# Minibinder against D-aminoacyl-tRNA deacylase: design rounds

The target is a D-aminoacyl-tRNA deacylase from a Gammaproteobacteria bacterium, an enzyme that clears D-amino acids wrongly loaded onto tRNA. The binder is a 65-residue minibinder. All structures and outcomes here are computed by a structure prediction model; no experiment has checked them. Each round mutates the template, meaning the best design so far, and a round's mutations carry forward only if the new design ranks above it.

Target sequence: MLALVQRVKSGSVKLSKHKEKIESGLVIFVCLEDSDTESTFLKFGQKMEKYCFFNDEQGRFSKCINDISGEVLLISQFSLLASTNKGLKPSFHKAANYQDAKKLFKSLKEILCSRYNFYKFGEFGANMTVEIINDGPLTLTFKFK

Starting design: QSPSVRYRIVFEGNRATLYVDPDSPYDVDLDTWYVDADGNEVDQTPDARLAIAITNRPRRDRRRR

In silico complex, binder last:
Amino acid sequence: MLALVQRVKSGSVKLSKHKEKIESGLVIFVCLEDSDTESTFLKFGQKMEKYCFFNDEQGRFSKCINDISGEVLLISQFSLLASTNKGLKPSFHKAANYQDAKKLFKSLKEILCSRYNFYKFGEFGANMTVEIINDGPLTLTFKFK
Amino acid sequence: QSPSVRYRIVFEGNRATLYVDPDSPYDVDLDTWYVDADGNEVDQTPDARLAIAITNRPRRDRRRR
Repeated sequence: MLALVQRVKSGSVKLSKHKEKIESGLVIFVCLEDSDTESTFLKFGQKMEKYCFFNDEQGRFSKCINDISGEVLLISQFSLLASTNKGLKPSFHKAANYQDAKKLFKSLKEILCSRYNFYKFGEFGANMTVEIINDGPLTLTFKFK
Repeated sequence: QSPSVRYRIVFEGNRATLYVDPDSPYDVDLDTWYVDADGNEVDQTPDARLAIAITNRPRRDRRRR
């Protein structure tokens, strides 16, 4: 599982009949891989909960998502590769096929919603408009196996 | 308050288009390419998978490190 994490002052996703919006928090693009399991998703959830993405009043990275009462907007694009450098493609990266990735995304949503109350989601495979107001900006890439 | 960049990404099929607020104090780049089932780069076709990279370049530096 690859995750492109963006710290935001706000973010939204608009679909033909549905809109989700978050204020301060994270907008995360995920790429689901053939090898992803429930254990993969549990590690992702724990990392996003505990990682100190947010600054205190002295500018130190010392606060997690719960400390700021933040939210996460999670978006799955079928073949998203998360990079800060254009030329660094993971040659070993294998995105799951469409049907498998759709099942994996459903499983990811169920796991995250069973454990956390700060997630909102885009619709897998839909046409969508994602609006982002970055905070920082801060963009980080994570891998989970 | 921290600086901010407002931008929008529109996903339509296997295409992604970036719109950056013209008043933004930062550069935001969206790079796109297409991959097959094994992750090899291929030409765009209806069946090709969209891959993206988002790069934010602050006025001070192209990278955040």

The starting design sits with its first strand alongside the target strand that runs from Met128 to Asn134. Binder residues Val5, Tyr7, Ile9 and Phe11 pair with it backbone to backbone, and Phe11 also packs among the target's Phe29, Gln77, Met128 and Val130. The binder's fourth strand covers a second area: Ile54 meets the target's Leu4 and Phe29, Ile52 meets Leu80, and Arg49 reaches the loop at Ala95 and Ala96. Charged residues work at the edges, with binder Arg6 facing the target's Glu131 and binder Asp31 and Glu41 facing Lys86 and Lys89.

**Round 1.** The mutations are p.Arg8Lys and p.Leu50Phe. The thing to know about this pair is that it is predicted to weaken the interaction with the target. In the template, Arg8 lies on the target's Thr129 in the first strand, while Leu50, in the fourth, only grazes Ser79 and Leu80. The model settles on no clear pose for the new design, so its contacts cannot be read. Lysine keeps the positive charge of arginine, and nothing here shows which mutation does the harm.

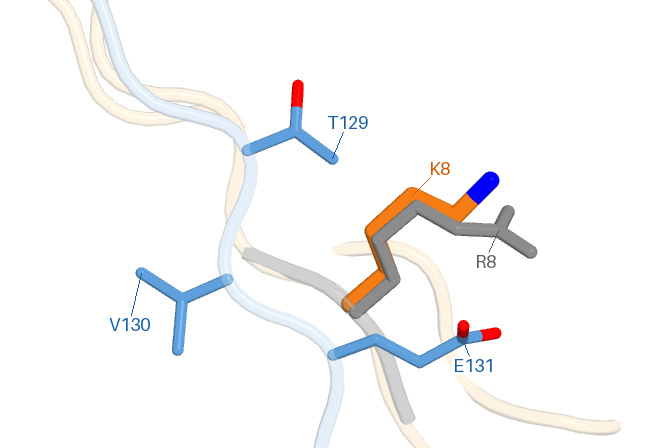
Close-up of p.Arg8Lys, with the old side chain in gray, the new one in orange and the target's Thr129, Val130 and Glu131 in blue. Only one of the repeated predictions is pictured each time, with dashes for its possible hydrogen bonds; the text goes by what most predictions agree on, which may be fewer bonds.

**Round 2.** The mutations are p.Phe11Tyr and p.Ile54Asp. Summary for the pair: a predicted setback. Phe11 packs on the target's Phe29, Gln77, Met128 and Val130, and Ile54 on its Leu4 and Phe29. The replacements have no reliable pose. A likely reason is polarity, since both mutations bring polar groups to a mostly greasy patch, but the round does not separate them.

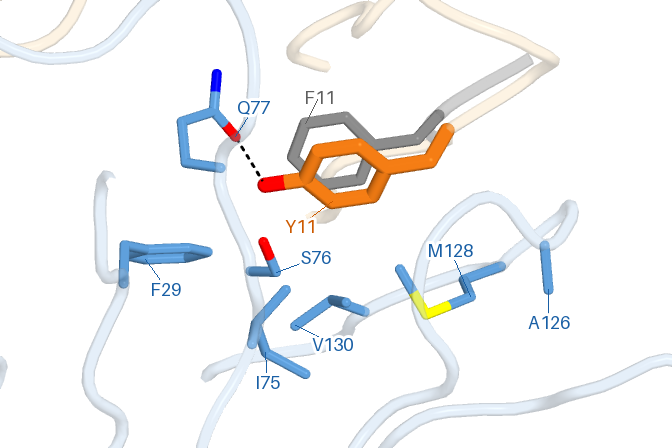
Close-up of p.Phe11Tyr beside the target's Phe29, Gln77, Met128 and Val130.

**Round 3.** The mutations are p.Glu41Arg and p.Leu50Phe. Basically, together they push predicted binding downward. Glu41, in a binder loop, forms a salt bridge with the target's Lys89, and Leu50 again makes only light contact with Ser79 and Leu80. The new pose is unclear. Arginine would place a positive charge near a lysine, which may contribute, though p.Leu50Phe could equally be at fault.

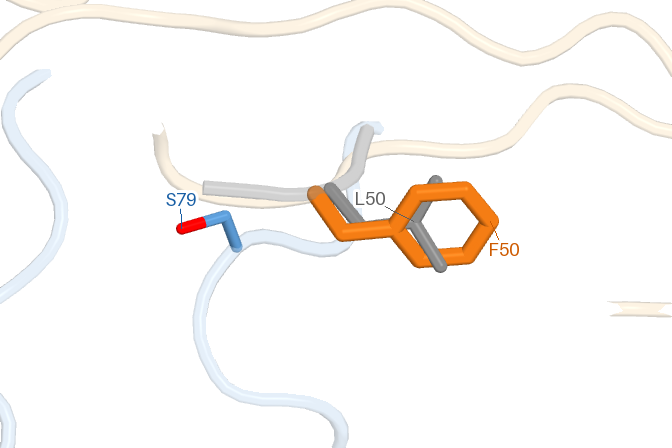
Close-up of p.Leu50Phe near the target's Ser79, with the variant laid onto the earlier design's pose.

**Round 4.** The mutations are p.Tyr26Arg and p.Ala51Arg. The thing to know about them is that, together, they are expected to weaken the interaction with the target. Tyr26, in the third strand, rests on the target's Pro137; Ala51, in the fourth, just brushes Ser79. Neither arginine is placed with confidence. Losing the aromatic ring against proline may matter, but so may the much bulkier residue at 51.

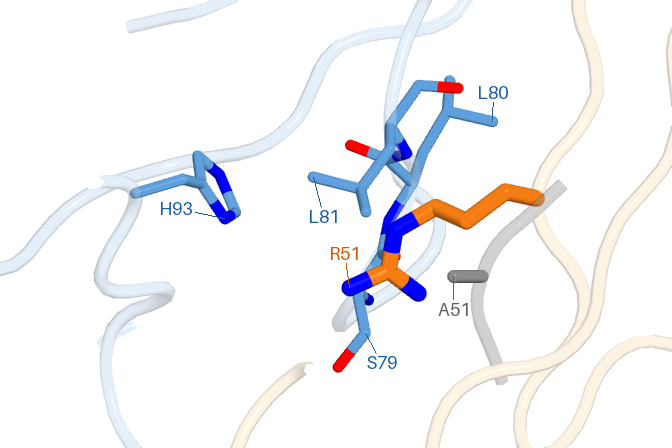
Close-up of p.Ala51Arg near the target's Ser79, Leu80, Leu81 and His93, with the variant laid onto the earlier design's pose.

**Round 5.** The mutation is p.Val10Ala. Summary for p.Val10Ala: a setback, as modelled. Val10 sits in the first strand with its side chain on the target's Thr129. No dependable pose shows what Ala10 does instead. Alanine is smaller, so it probably covers less of that threonine.

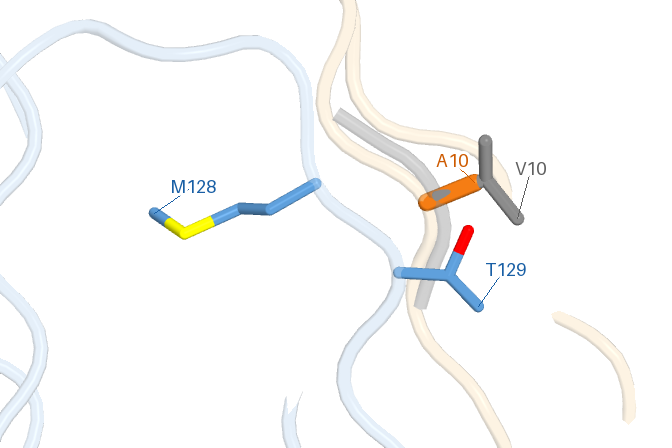
Close-up of p.Val10Ala beside the target's Met128 and Thr129.

**Round 6.** The mutation is p.Ile52Phe. Basically, it pushes predicted binding downward. Ile52 lies mid-way along the fourth strand and packs on the target's Leu80. Phenylalanine is also hydrophobic but larger, and the model finds no trustworthy place for it. Its size may be hard to fit in this template.

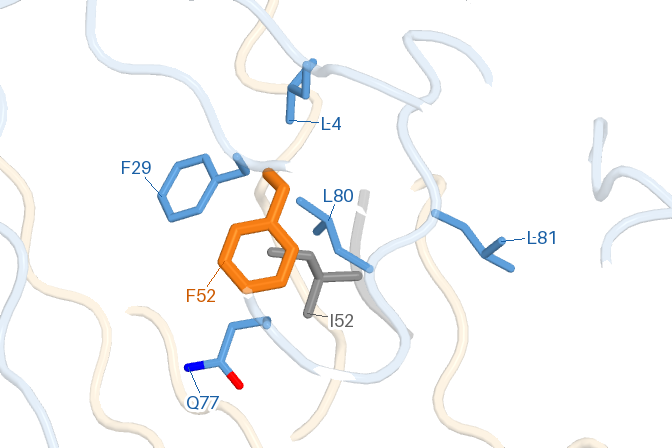
Close-up of p.Ile52Phe near the target's Leu4, Phe29, Gln77, Leu80 and Leu81, with the variant laid onto the earlier design's pose.

**Round 7.** The mutation is p.Arg49Leu. The thing to know about p.Arg49Leu is that it is predicted to weaken the interaction with the target. Arg49 does two jobs: it packs on the target's Phe78, and its side chain hydrogen-bonds to the backbone of Ala95 and Ala96. Leucine cannot make those hydrogen bonds, which probably accounts for some of the loss, although its own pose is uncertain.

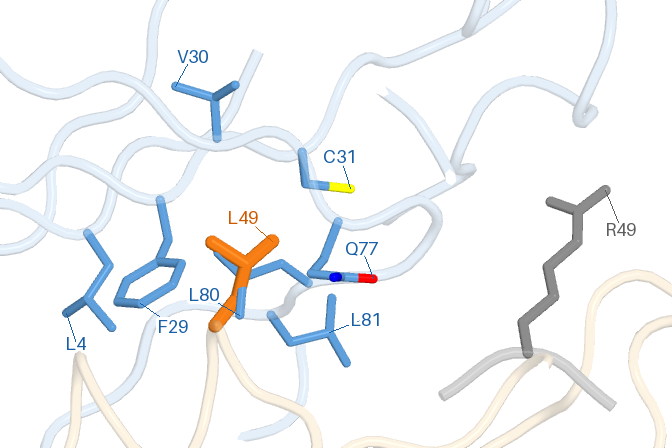
Close-up of p.Arg49Leu near the target's Leu4, Phe29, Gln77, Leu80 and Leu81, with the variant laid onto the earlier design's pose.

**Round 8.** The mutation is p.Ile9Met. Summary for p.Ile9Met: a predicted setback. Ile9 is central in the first strand and pairs backbone to backbone with the target's Val130. Methionine is still hydrophobic and could in principle make the same pairing. With no clear pose for it, the contacts do not explain the drop.

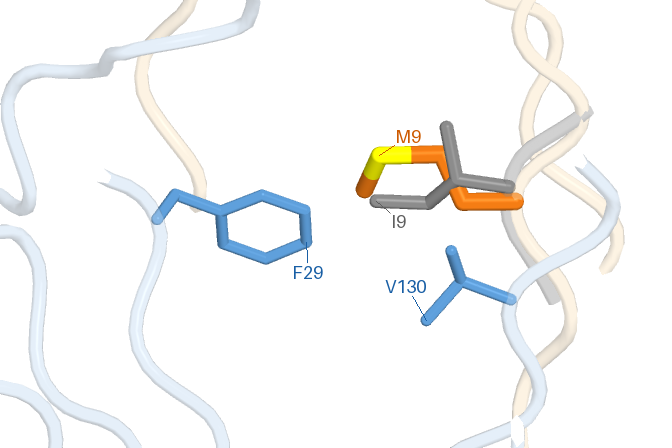
Close-up of p.Ile9Met beside the target's Phe29 and Val130.

**Round 9.** The mutation is p.Ile9Leu, at the same position. Basically, it also pushes predicted binding downward. Ile9 still pairs with the target's Val130 in the template, and the leucine version again lacks a settled pose. Leucine is as greasy as isoleucine and close in size, so hydrophobicity alone does not account for the result.

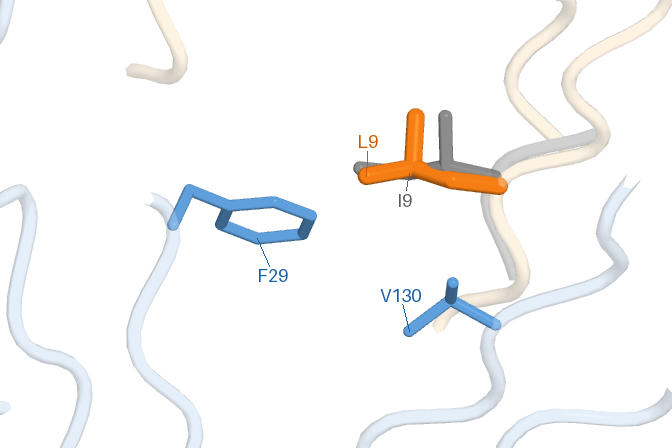
Close-up of p.Ile9Leu beside the target's Phe29 and Val130.

**Round 10.** The mutation is p.Tyr26Asp. The thing to know about p.Tyr26Asp is that it is expected to weaken the interaction with the target. It removes the tyrosine that lies on the target's Pro137 and puts a small, charged side chain there. The new contacts are unresolved, but aspartate has no ring to offer the proline, a plausible reason for the loss.

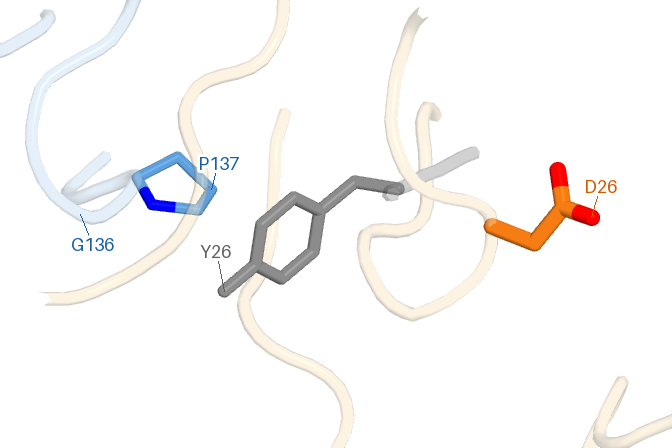
Close-up of p.Tyr26Asp beside the target's Gly136 and Pro137.

**Round 11.** The mutation is p.Val35Phe. Summary for p.Val35Phe: a predicted improvement, and it joins the template. Val35, in the third strand, has no steady contact with the target. Phe35 packs on the target's Leu80, Pro90 and Phe92, probably because the larger ring can reach them. Nearby, binder Leu50 now pairs through its backbone with Leu80 and Ala51 packs on it, while Trp33 leaves Lys89 and Ile52 gives up its packing on Leu80.

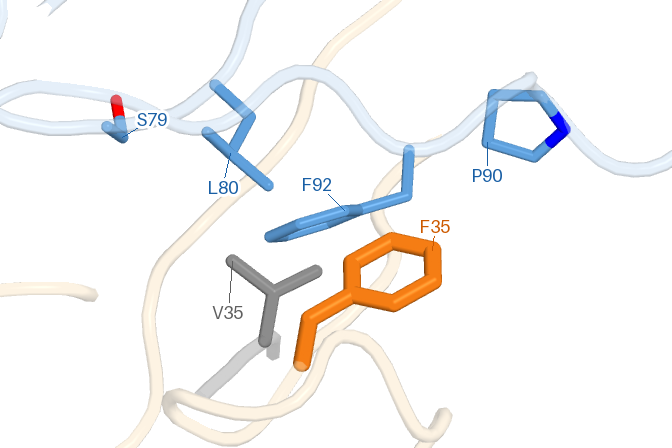
Close-up of p.Val35Phe beside the target's Ser79, Leu80, Pro90 and Phe92.

**Round 12.** The mutations are p.Asp36Glu and p.Ile52Thr. Basically, the pair pushes predicted binding sharply downward. Asp36 is in a loop without steady target contact. Ile52 now pairs by backbone with the target's Leu80 and Ala82 and packs on Leu81. Neither replacement has a firm pose. Threonine is smaller and more polar than isoleucine, which may hurt here, but the effect of p.Asp36Glu is not isolated.

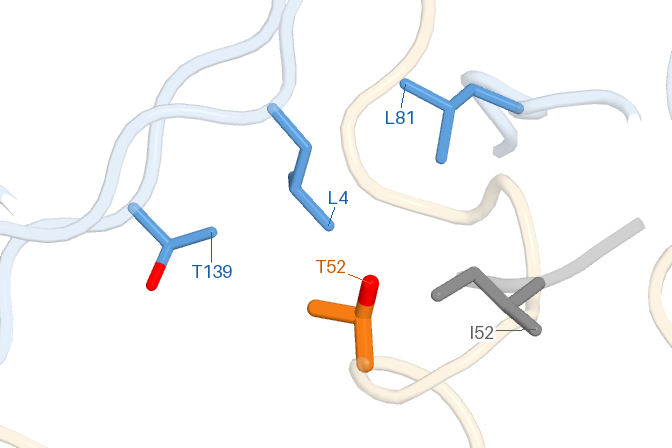
Close-up of p.Ile52Thr near the target's Leu4, Leu81 and Thr139, with the variant laid onto the earlier design's pose.

**Round 13.** The mutation is p.Tyr7Phe. The thing to know about p.Tyr7Phe is that it is predicted to strengthen the interaction with the target, so it enters the template. Tyr7 hydrogen-bonds to the target's Gln6, pairs by backbone with Ile132 and packs on Ile132 and Asn134. Phe7 keeps everything except the bond to Gln6. Perhaps that bond does not repay the cost of burying a polar hydroxyl.

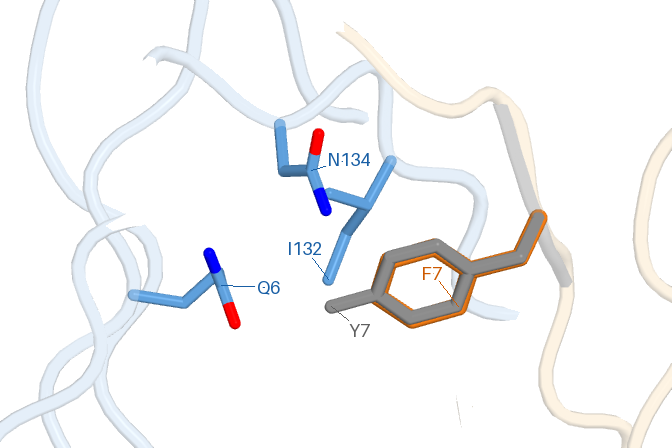
Close-up of p.Tyr7Phe beside the target's Gln6, Ile132 and Asn134.

**Round 14.** The mutations are p.Ala53Ser and p.Asn56Phe. Summary for the pair: an improvement, as predicted, and both are carried forward. Residue 53 touches the target only lightly before and after. Asn56 hydrogen-bonds to the target's Asn134 and Thr139 and packs on Pro137; Phe56 drops those bonds and packs on all three. Its broad ring may suit the proline, though the two mutations are not tested apart. Binder Val5 also gains packing on Pro137 but loses its backbone bond to Asn134.

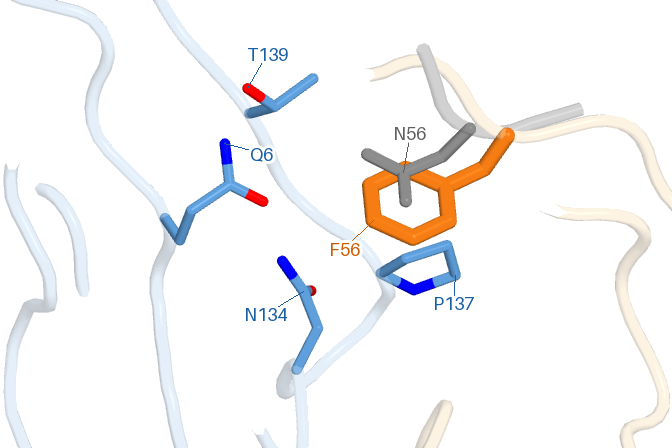
Close-up of p.Asn56Phe beside the target's Gln6, Asn134, Pro137 and Thr139.

**Round 15.** The mutations are p.Ser4Leu and p.Ile52Phe. Basically, together they push predicted binding upward, and both stay in the template. Ser4 packs only on the target's Lys9, whereas Leu4 adds Ile133 and Asp135. Ile52 packs on Leu80; Phe52 packs on Phe29, Ser79 and Leu81, with backbone pairing to Leu80 and Ala82. More hydrophobic surface is a likely benefit. p.Ile52Phe alone did worse on the starting design, so the changed surroundings or p.Ser4Leu may matter.

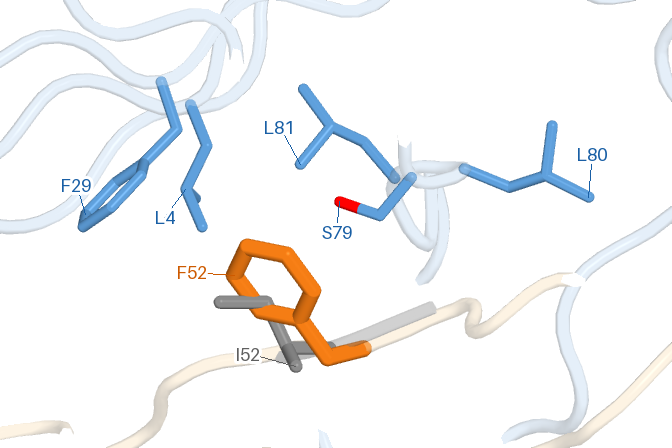
Close-up of p.Ile52Phe beside the target's Leu4, Phe29, Ser79, Leu80 and Leu81.

**Round 16.** The mutation is p.Arg49Lys. The thing to know about p.Arg49Lys is that it is predicted to leave the interaction with the target about as it was; the template stays unchanged. Arg49 packs on the target's Phe78 and Leu80 and hydrogen-bonds to the backbone of Ala96. Lys49 loses the packing but bonds to the backbone of Ala95, and binder Phe52 gains contact with the target's Leu4. Keeping a long, positively charged side chain may preserve enough of the role.

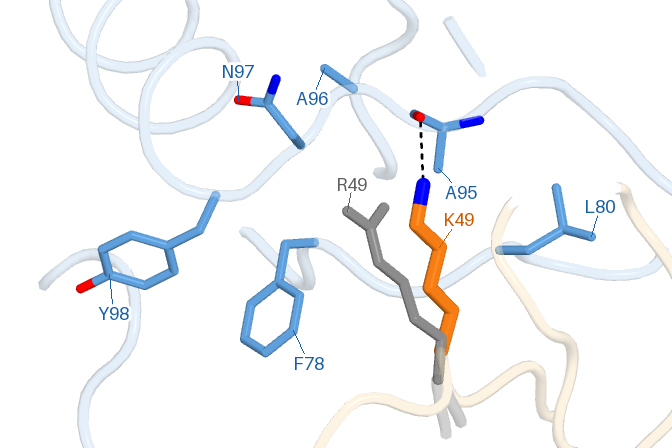
Close-up of p.Arg49Lys beside the target's Phe78, Leu80, Ala95 and Ala96.

**Round 17.** The mutations are p.Asp31Glu and p.Arg49Leu. Summary for the pair: a large predicted setback, and the template stands. Glu31 only skims the target's Lys86. Leu49 packs on Phe92 but gives up Arg49's contacts with Phe78 and Leu80 and its hydrogen bond to Ala96. At the far end, binder Pro3 loses its backbone bond with Gly136. The missing polar reach at 49 is a plausible cause, as in the earlier leucine test, but the share due to p.Asp31Glu is unknown.

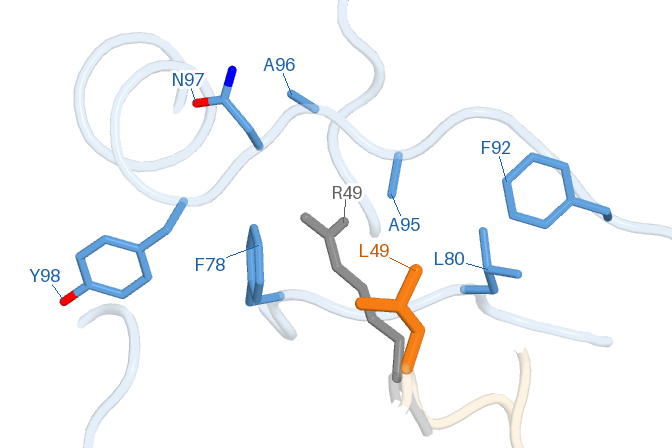
Close-up of p.Arg49Leu beside the target's Phe78, Leu80, Phe92, Ala95 and Ala96.

**Round 18.** The mutation is p.Pro3Ile. Basically, it pushes predicted binding nowhere, and the template keeps Pro3. Both residues make the same backbone bond with the target's Gly136. Binder Ser2 gains a hydrogen bond to Asp135 and Ala51 packs on Pro90, yet the ranking hardly moves. The unchanged backbone bond may be what counts at this position.

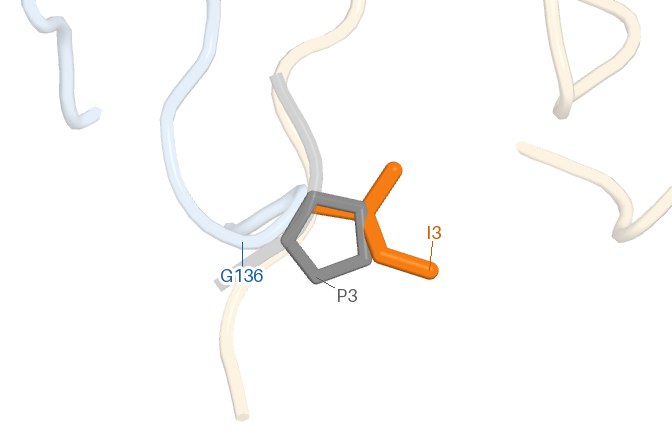
Close-up of p.Pro3Ile beside the target's Gly136.

The best design is therefore the template from round 15. It carries p.Ser4Leu, p.Tyr7Phe, p.Val35Phe, p.Ile52Phe, p.Ala53Ser and p.Asn56Phe, and is predicted to be far better than the start, with a confidently modelled interface.

Final design: QSPLVRFRIVFEGNRATLYVDPDSPYDVDLDTWYFDADGNEVDQTPDARLAFSITFRPRRDRRRR

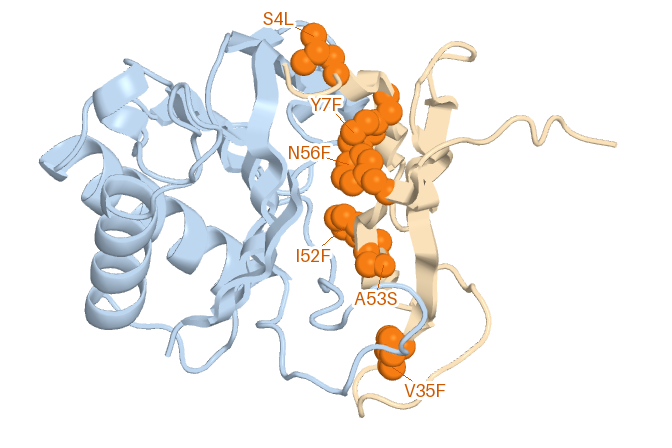
The whole final complex, with the target in pale blue, the binder in pale orange and the side chains that differ from the start as orange spheres.

## What this target wants from a binder

The predictions favor a first strand that pairs with the target's Met128 to Asn134 and offers it hydrophobic side chains. Phenylalanine at 7 does better than tyrosine, isoleucine at 9 beats both methionine and leucine, and valine at 10 beats alanine. Phe11 is best left alone, though its tyrosine version was tried only alongside p.Ile54Asp.

Around the target's Leu80 and Pro90, an aromatic at 35 is the clearest gain. Phenylalanine at 52 is favored only in the later template and together with Leu4; threonine there came with a large loss, in a paired test. Near Pro137, Tyr26 should keep its ring, since aspartate alone does worse and arginine does so in a pair. Phe56 also seems to suit this corner, with the doubt that it arrived with p.Ala53Ser.

Position 49 needs a long, positively charged side chain that can hydrogen-bond to the loop at Ala95 and Ala96: lysine roughly matches arginine, while leucine loses both times. Position 3 tolerates proline or isoleucine. What to avoid is charge in the greasy patches, lost aromatic cover on Pro137 and, more tentatively, a positive charge facing Lys89 or a larger residue at 50, which appeared only in losing pairs.